Nanobody Recognition of Suppressor of Fused

The target was Suppressor of fused protein (SUFU) from an unclassified Pseudomonas, possibly a single domain of it: MYEITLDDIWLEKAASSGNAIAQYWVPTSLKQGEIFLLPWRRSEAIEKWYKLSAEGGNPKSMMELAVLLFEKGNIEGFRHWNEQAAVTGYAEFIYGYGSYLAHEPDTYGFPYEPVQGYSLIHSLSILDGGGGMQENVKYKLPLIASKLTPSQILEAKEQSKKWISTHPPLSFFPDKLSR

The starting binder was this nanobody, numbered sequentially along its chain: EVQLQASGGGLVQAGGSLRLSCAASGRPISEFSVAWFRQAPGKEREFVTAINMFRGSTSYTDSVKGRFTISRDNAKNTVYLEMNSLKPEDTAVYYCATTLNSFILVLRKEKLYGYWGQGTQVTVSS

Modelled complex:
């Protein structure tokens, strides 16, 4: 028998006050079994906090929620949160979402939007390295380009410039989930 | 579309080491998150470790932290699992797998993996 620590109390208090980072860590701790709940109440609590955190802009929570919705058969929700995750500027999310829109490949029923897909992946061309991102962009862009006319490629490149100027700066998702 | 070949298993004494390889063909391995799963006799297949696409962020199940290291060699299109301080409870068939598409973050659920290699047997004797 023990005993909520002061750190646990502050974490739950911050989450209840709308802190999106704390709203990510509460359900993450529940998944690790650190808070005692019945299994079905734990699942409900996990989804509740991830939803609040994702709506508050936390990109880790967006993808955790997307996976949870996918596991429950809510594919529309999965697609929605993948799109929202791409808006945050993390290269991995942009690459995935752009690939889905271009159907290179897609198994989740994304709309076929190869111009937008090209545009998103082209925006990643300004990144240096990043564990193979440059190689992946060079691999993917010609595949999508084969589905486009020259004028559509020009349009996609103009959209890419607009995307970069109207969205958060490109970055890579954090290496580890640390506190 | 992508084919995975897992290899490097074998028989080893407790405390020993093995290195598993997961060689990919057809597409760049860095395009996927790649994971190792294992299935011990009479048990369900379980997550062991994963390396995320691009920057190579890693995740480990608790029982292997500090003993196992996952890594990626993009030039060889191969993911490795270095297994040290092996225990009899590590005995299992080890499978490598990749996500269906270019991205899914931090994946421990096997149903989210679409491309699977054949298993390689690891046996740790006491």

All structures and binding outcomes below were computed, and none was measured.

1. The first trial applied R27->S and I104->R to the starting nanobody, and the variant ranked lower. Binder R27 in CDR1 had lain near the like-charged target K140, while binder I104 in CDR3 had no stable partner. The variant could not be placed with confidence, so its contacts offered no explanation.

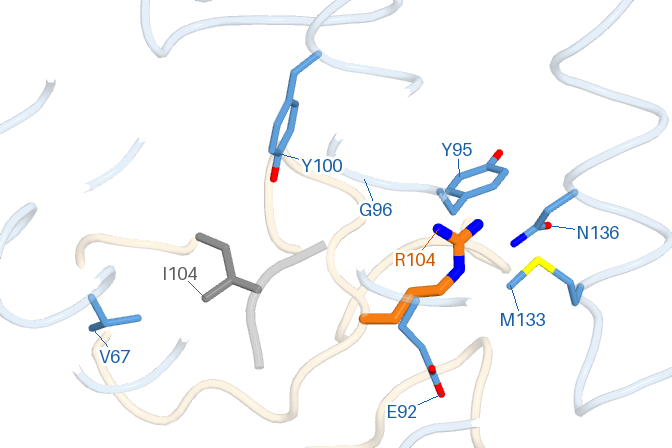
I104->R overlaid on the earlier pose near target E92, Y95 and Y100, with the old side chain gray, the new one orange and target residues blue. The close-ups each come from a single predicted structure, whose polar contacts are dashed; the text follows the consensus of the predictions, so the two can differ.

2. With L100->I and L112->R, both in CDR3, the nanobody was predicted to bind more weakly. Binder L100 had only grazed target P105, T107 and Y108, but L112 had rested against target V67 and F70. No reliable pose emerged, though a charge may have suited that nonpolar patch poorly.

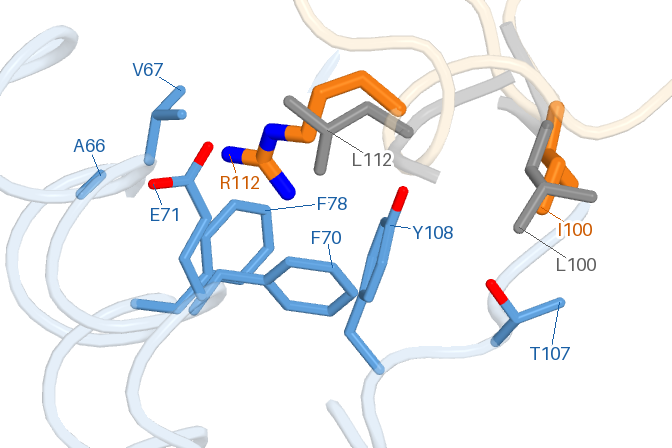
L112->R and L100->I overlaid on the earlier pose near target V67, F70 and Y108.

3. The CDR3 swaps N101->K and L105->F came out behind in the prediction. Binder N101 had lain against target Y100, P105 and Y108, hydrogen-bonding to the proline's backbone. Binder L105 had met target K60, M63 and F173. Larger side chains may have fitted badly, but the new pose was too uncertain to tell.

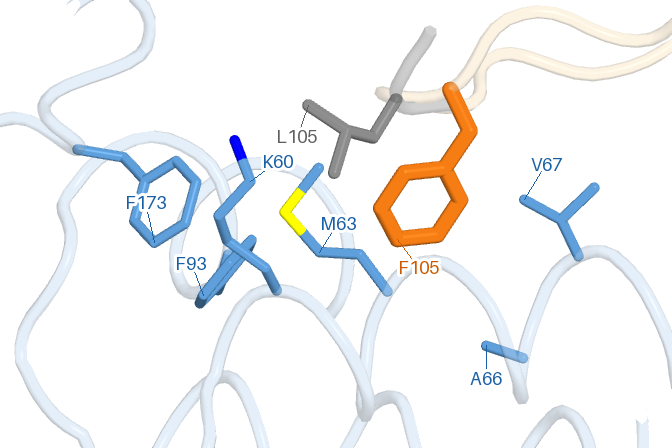
L105->F among target K60, M63 and F173.

4. Pairing R27->F with P28->M in CDR1 made binding less likely, by the model. The swaps removed the positive charge near target K140 and the proline that had leaned on target Y139. Losing proline may have loosened the loop, although no dependable pose was available to show it.

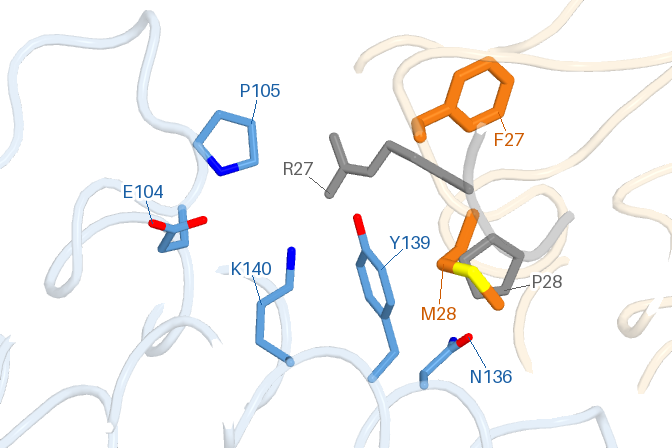
R27->F and P28->M near target P105, Y139 and K140.

5. M53->R in CDR2, together with N101->K, ranked lower. Binder M53 had made no lasting contact, whereas N101 had hydrogen-bonded to the backbone of target P105. The variant's position was unresolved. Lysine at 101 had now appeared in two lower-ranked designs, but never alone.

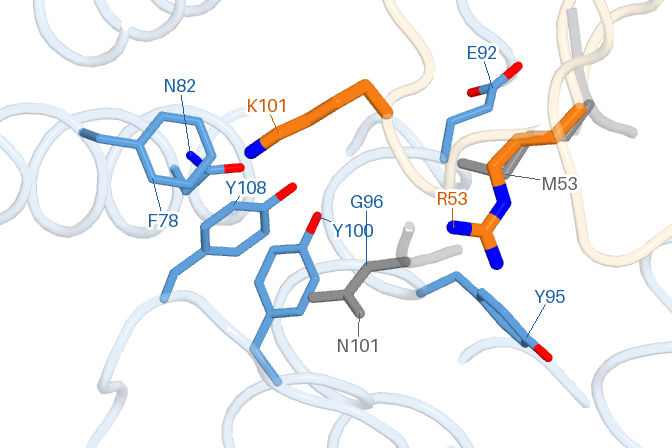
N101->K and M53->R overlaid on the earlier pose near target E92, Y100 and Y108.

6. For the CDR2 swaps F54->Y and S57->L, the prediction was weaker binding. Binder F54 had nestled among target E92, Y95, M133 and N136, and S57 had touched target D175. The swaps added a hydroxyl to the ring and put a hydrocarbon in place of the acid's polar neighbor. Neither effect could be traced in the uncertain pose.

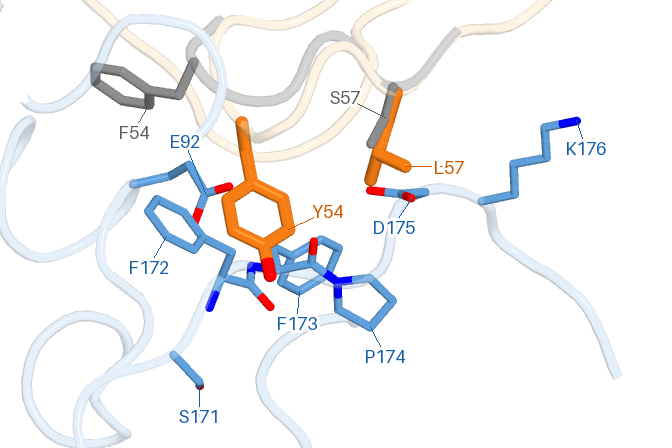
F54->Y and S57->L overlaid on the earlier pose near target E92, F173 and D175.

7. S30->D in CDR1, combined with F54->Y, also fell behind in the prediction. Binder S30 had hydrogen-bonded to target N136 through both backbone and side chain, and F54 had touched the same asparagine. Aspartate cannot donate a hydrogen bond as serine's hydroxyl does, which may have mattered, but no trustworthy pose was found.

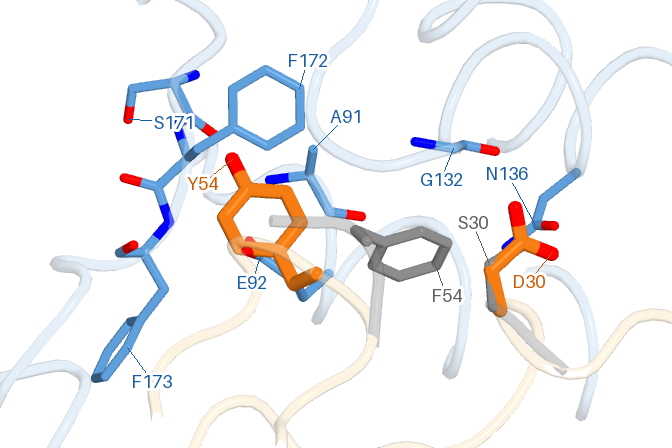
F54->Y and S30->D overlaid on the earlier pose near target E92, G132 and N136.

8. A variant carrying F54->Y and S57->V was less likely to bind, by the model. It too lacked a convincing pose, leaving the old contacts with target M133 and D175 unaccounted for. Three lower rankings now shared tyrosine at binder 54, suggesting that its hydroxyl was unwelcome without proving it.

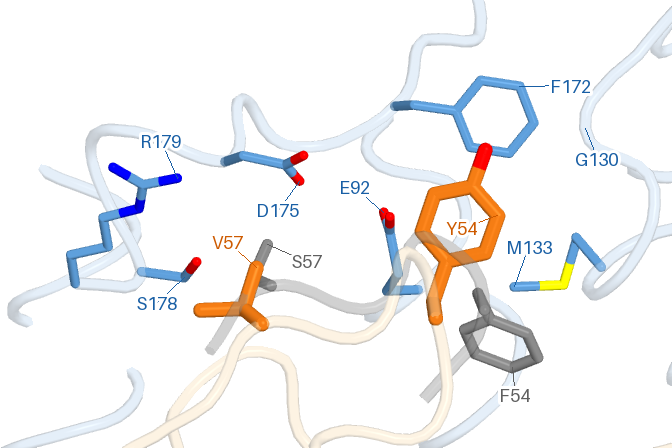
F54->Y and S57->V near target E92, M133 and D175.

9. E31->W in CDR1 and S57->F in CDR2 left the ranking about unchanged. Binder E31 had touched target Y95 and Y139 and formed a salt bridge with K140; tryptophan instead lay against Y139 and L143. Binder F57 only brushed target D175. Binder P28 lost its contact with target Y139, and S30 a hydrogen bond to target N136. New nonpolar contact perhaps offset these losses. The starting nanobody remained the working design.

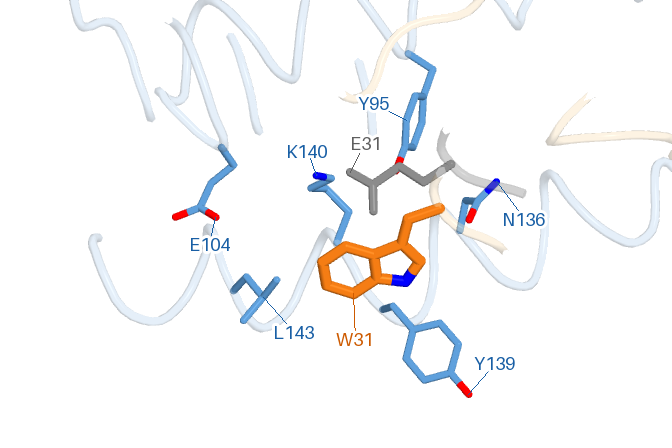
E31->W beside target Y139, K140 and L143.

10. With S102->Y and L105->G in CDR3, the nanobody was predicted to bind far more tightly. Binder S102 had scarcely reached target Y95 and G96. Tyrosine lay against both, along with target S99, Y100 and P105, and hydrogen-bonded to target Y100, K140 and the E104 backbone. Binder G105 gave up leucine's contacts, while F103 gained target V67 and R55 lost its salt bridge to target D175. The ring plausibly filled an empty hollow, though glycine may also have let the loop settle. Both swaps entered the working design.

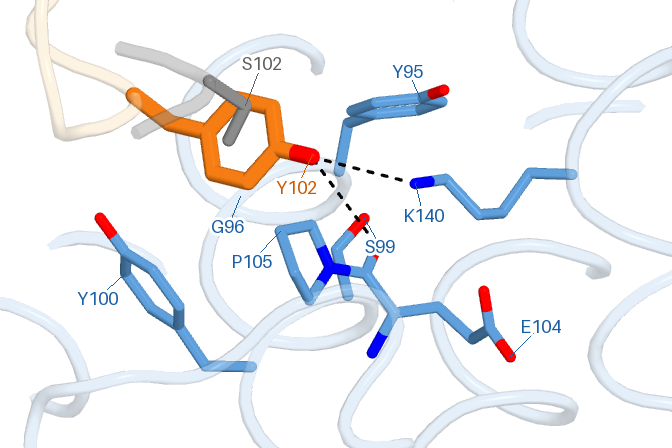
S102->Y among target Y95, Y100, E104 and K140, with the old binder overlaid on the new pose.

11. R27->K and Y102->E ranked far below the working design. Binder R27 had come to rest on target P105, and Y102 had filled the site around target Y95 and Y100. No credible pose remained. Replacing the ring with an acid near target E104 seemed the likelier cause, since the other swap preserved its charge.

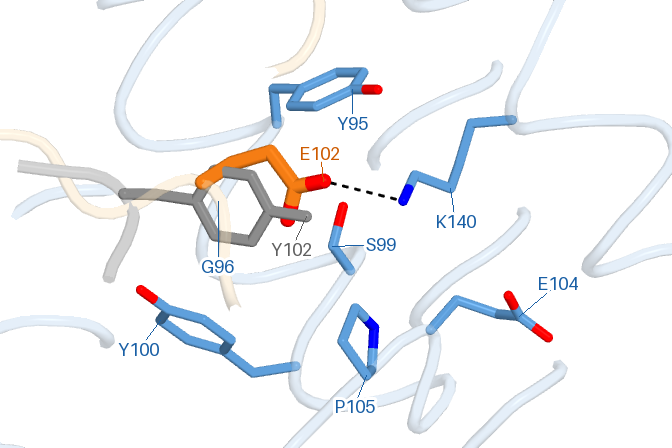
Y102->E among target Y95, Y100, E104 and K140.

12. The CDR3 pair I104->P and K109->R came out ahead in the prediction. Binder I104 had by now lain against target E92, F93 and F173; proline touched S178 instead. Binder R109 kept lysine's salt bridge to target E71 and added contact with V67, despite approaching the positive K31. The pose shifted, and binder R27 gained a salt bridge to target E104. A stiffer loop or arginine's broader surface could have helped, and both swaps were carried forward.

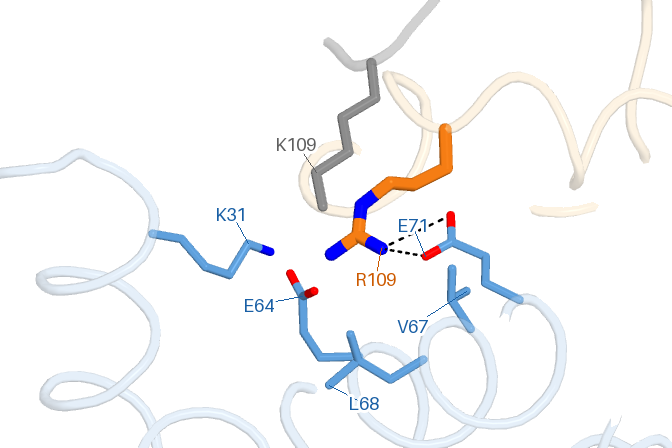
K109->R near target K31, V67 and E71.

13. F54->M in CDR2 and Y115->L in CDR3 gave much weaker predicted binding. Methionine retained phenylalanine's contacts with target Y95 and M133 but lost E92 and N136. Binder Y115 had lain against target P105 and T107, whereas leucine found no consistent partner. The pose also moved. Broad, flat rings apparently covered these surfaces better, although the two effects were not separated.

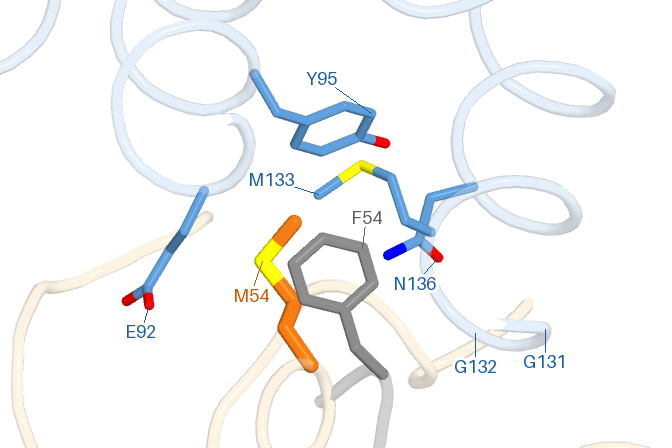
F54->M among target E92, Y95, M133 and N136.

14. After F32->Y in CDR1 and F103->L in CDR3, the nanobody was much less likely to bind, by the model. Binder F32 had touched target P105, but tyrosine held no contact. Binder F103 had spanned target K60, M63, E64 and F173, of which leucine reached only M63. Binder F54, Y102 and P104 lost contacts too, so the smaller side chain may have unsettled the wider interface.

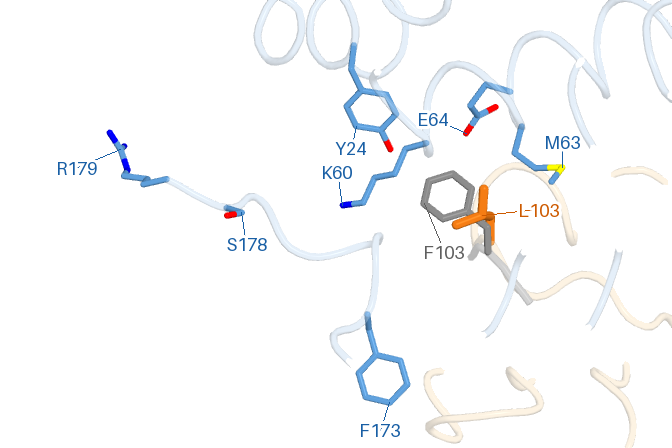
F103->L among target K60, M63, E64 and F173.

15. M53->P in CDR2 with F103->Y in CDR3 ranked higher. Proline gave up methionine's contact with target Y95. Binder Y103 kept all of phenylalanine's partners, added target F93 and hydrogen-bonded to target Y24. The backbone of binder L100 also gained a hydrogen bond to target Y100. A ring whose hydroxyl found a partner offered a plausible explanation, though proline may have contributed. Both swaps were kept.

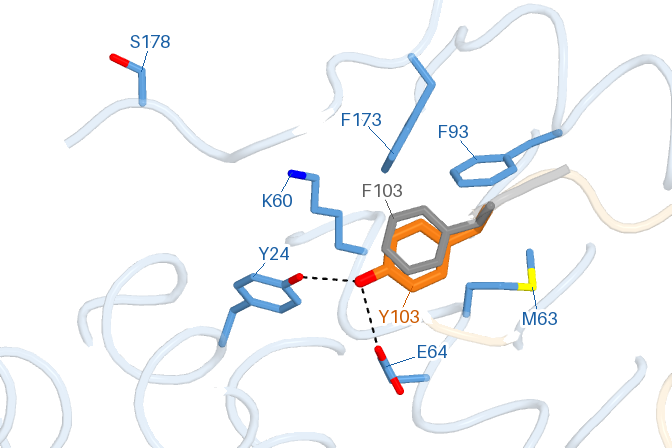
F103->Y among target Y24, M63, F93 and F173.

The best design overall carried M53->P, S102->Y, F103->Y, I104->P, L105->G and K109->R. It ranked far above the start and had a confidently modelled interface: EVQLQASGGGLVQAGGSLRLSCAASGRPISEFSVAWFRQAPGKEREFVTAINPFRGSTSYTDSVKGRFTISRDNAKNTVYLEMNSLKPEDTAVYYCATTLNYYPGVLRREKLYGYWGQGTQVTVSS

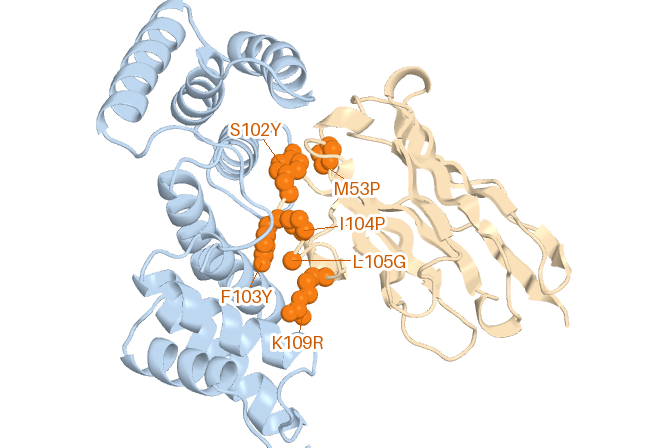
The whole final complex, with the target pale blue, the binder pale orange and side chains differing from the start as orange spheres.

The predictions favored aromatic side chains at the heart of this interface. Binder Y102 finally lay against target E92 and Y95, without its earlier hydrogen bonds. Binder Y103 spanned target K60, M63, E64, F93 and F173 and bonded to Y24. Binder F54 covered the patch around target Y95 and M133, and Y115 covered target P105 and T107.

Around these rings, the favored design placed nonpolar V106 and L112 against target V67, and P28 against target Y139. Salt bridges joined binder R27, E31, R55 and R109 to target E104, K140, D175 and E71, respectively. Proline at binder 53 and 104 and glycine at 105 may have served mainly to shape the loops.

The predictions disfavored designs with nonaromatic side chains at binder 54, 102, 103 or 115, and those that introduced a charge at 101 or 112. An added hydroxyl accompanied a gain at 103, where it had a partner, but losses at 32 and 54. Because every trial paired two swaps, each preference for a single position remained an inference.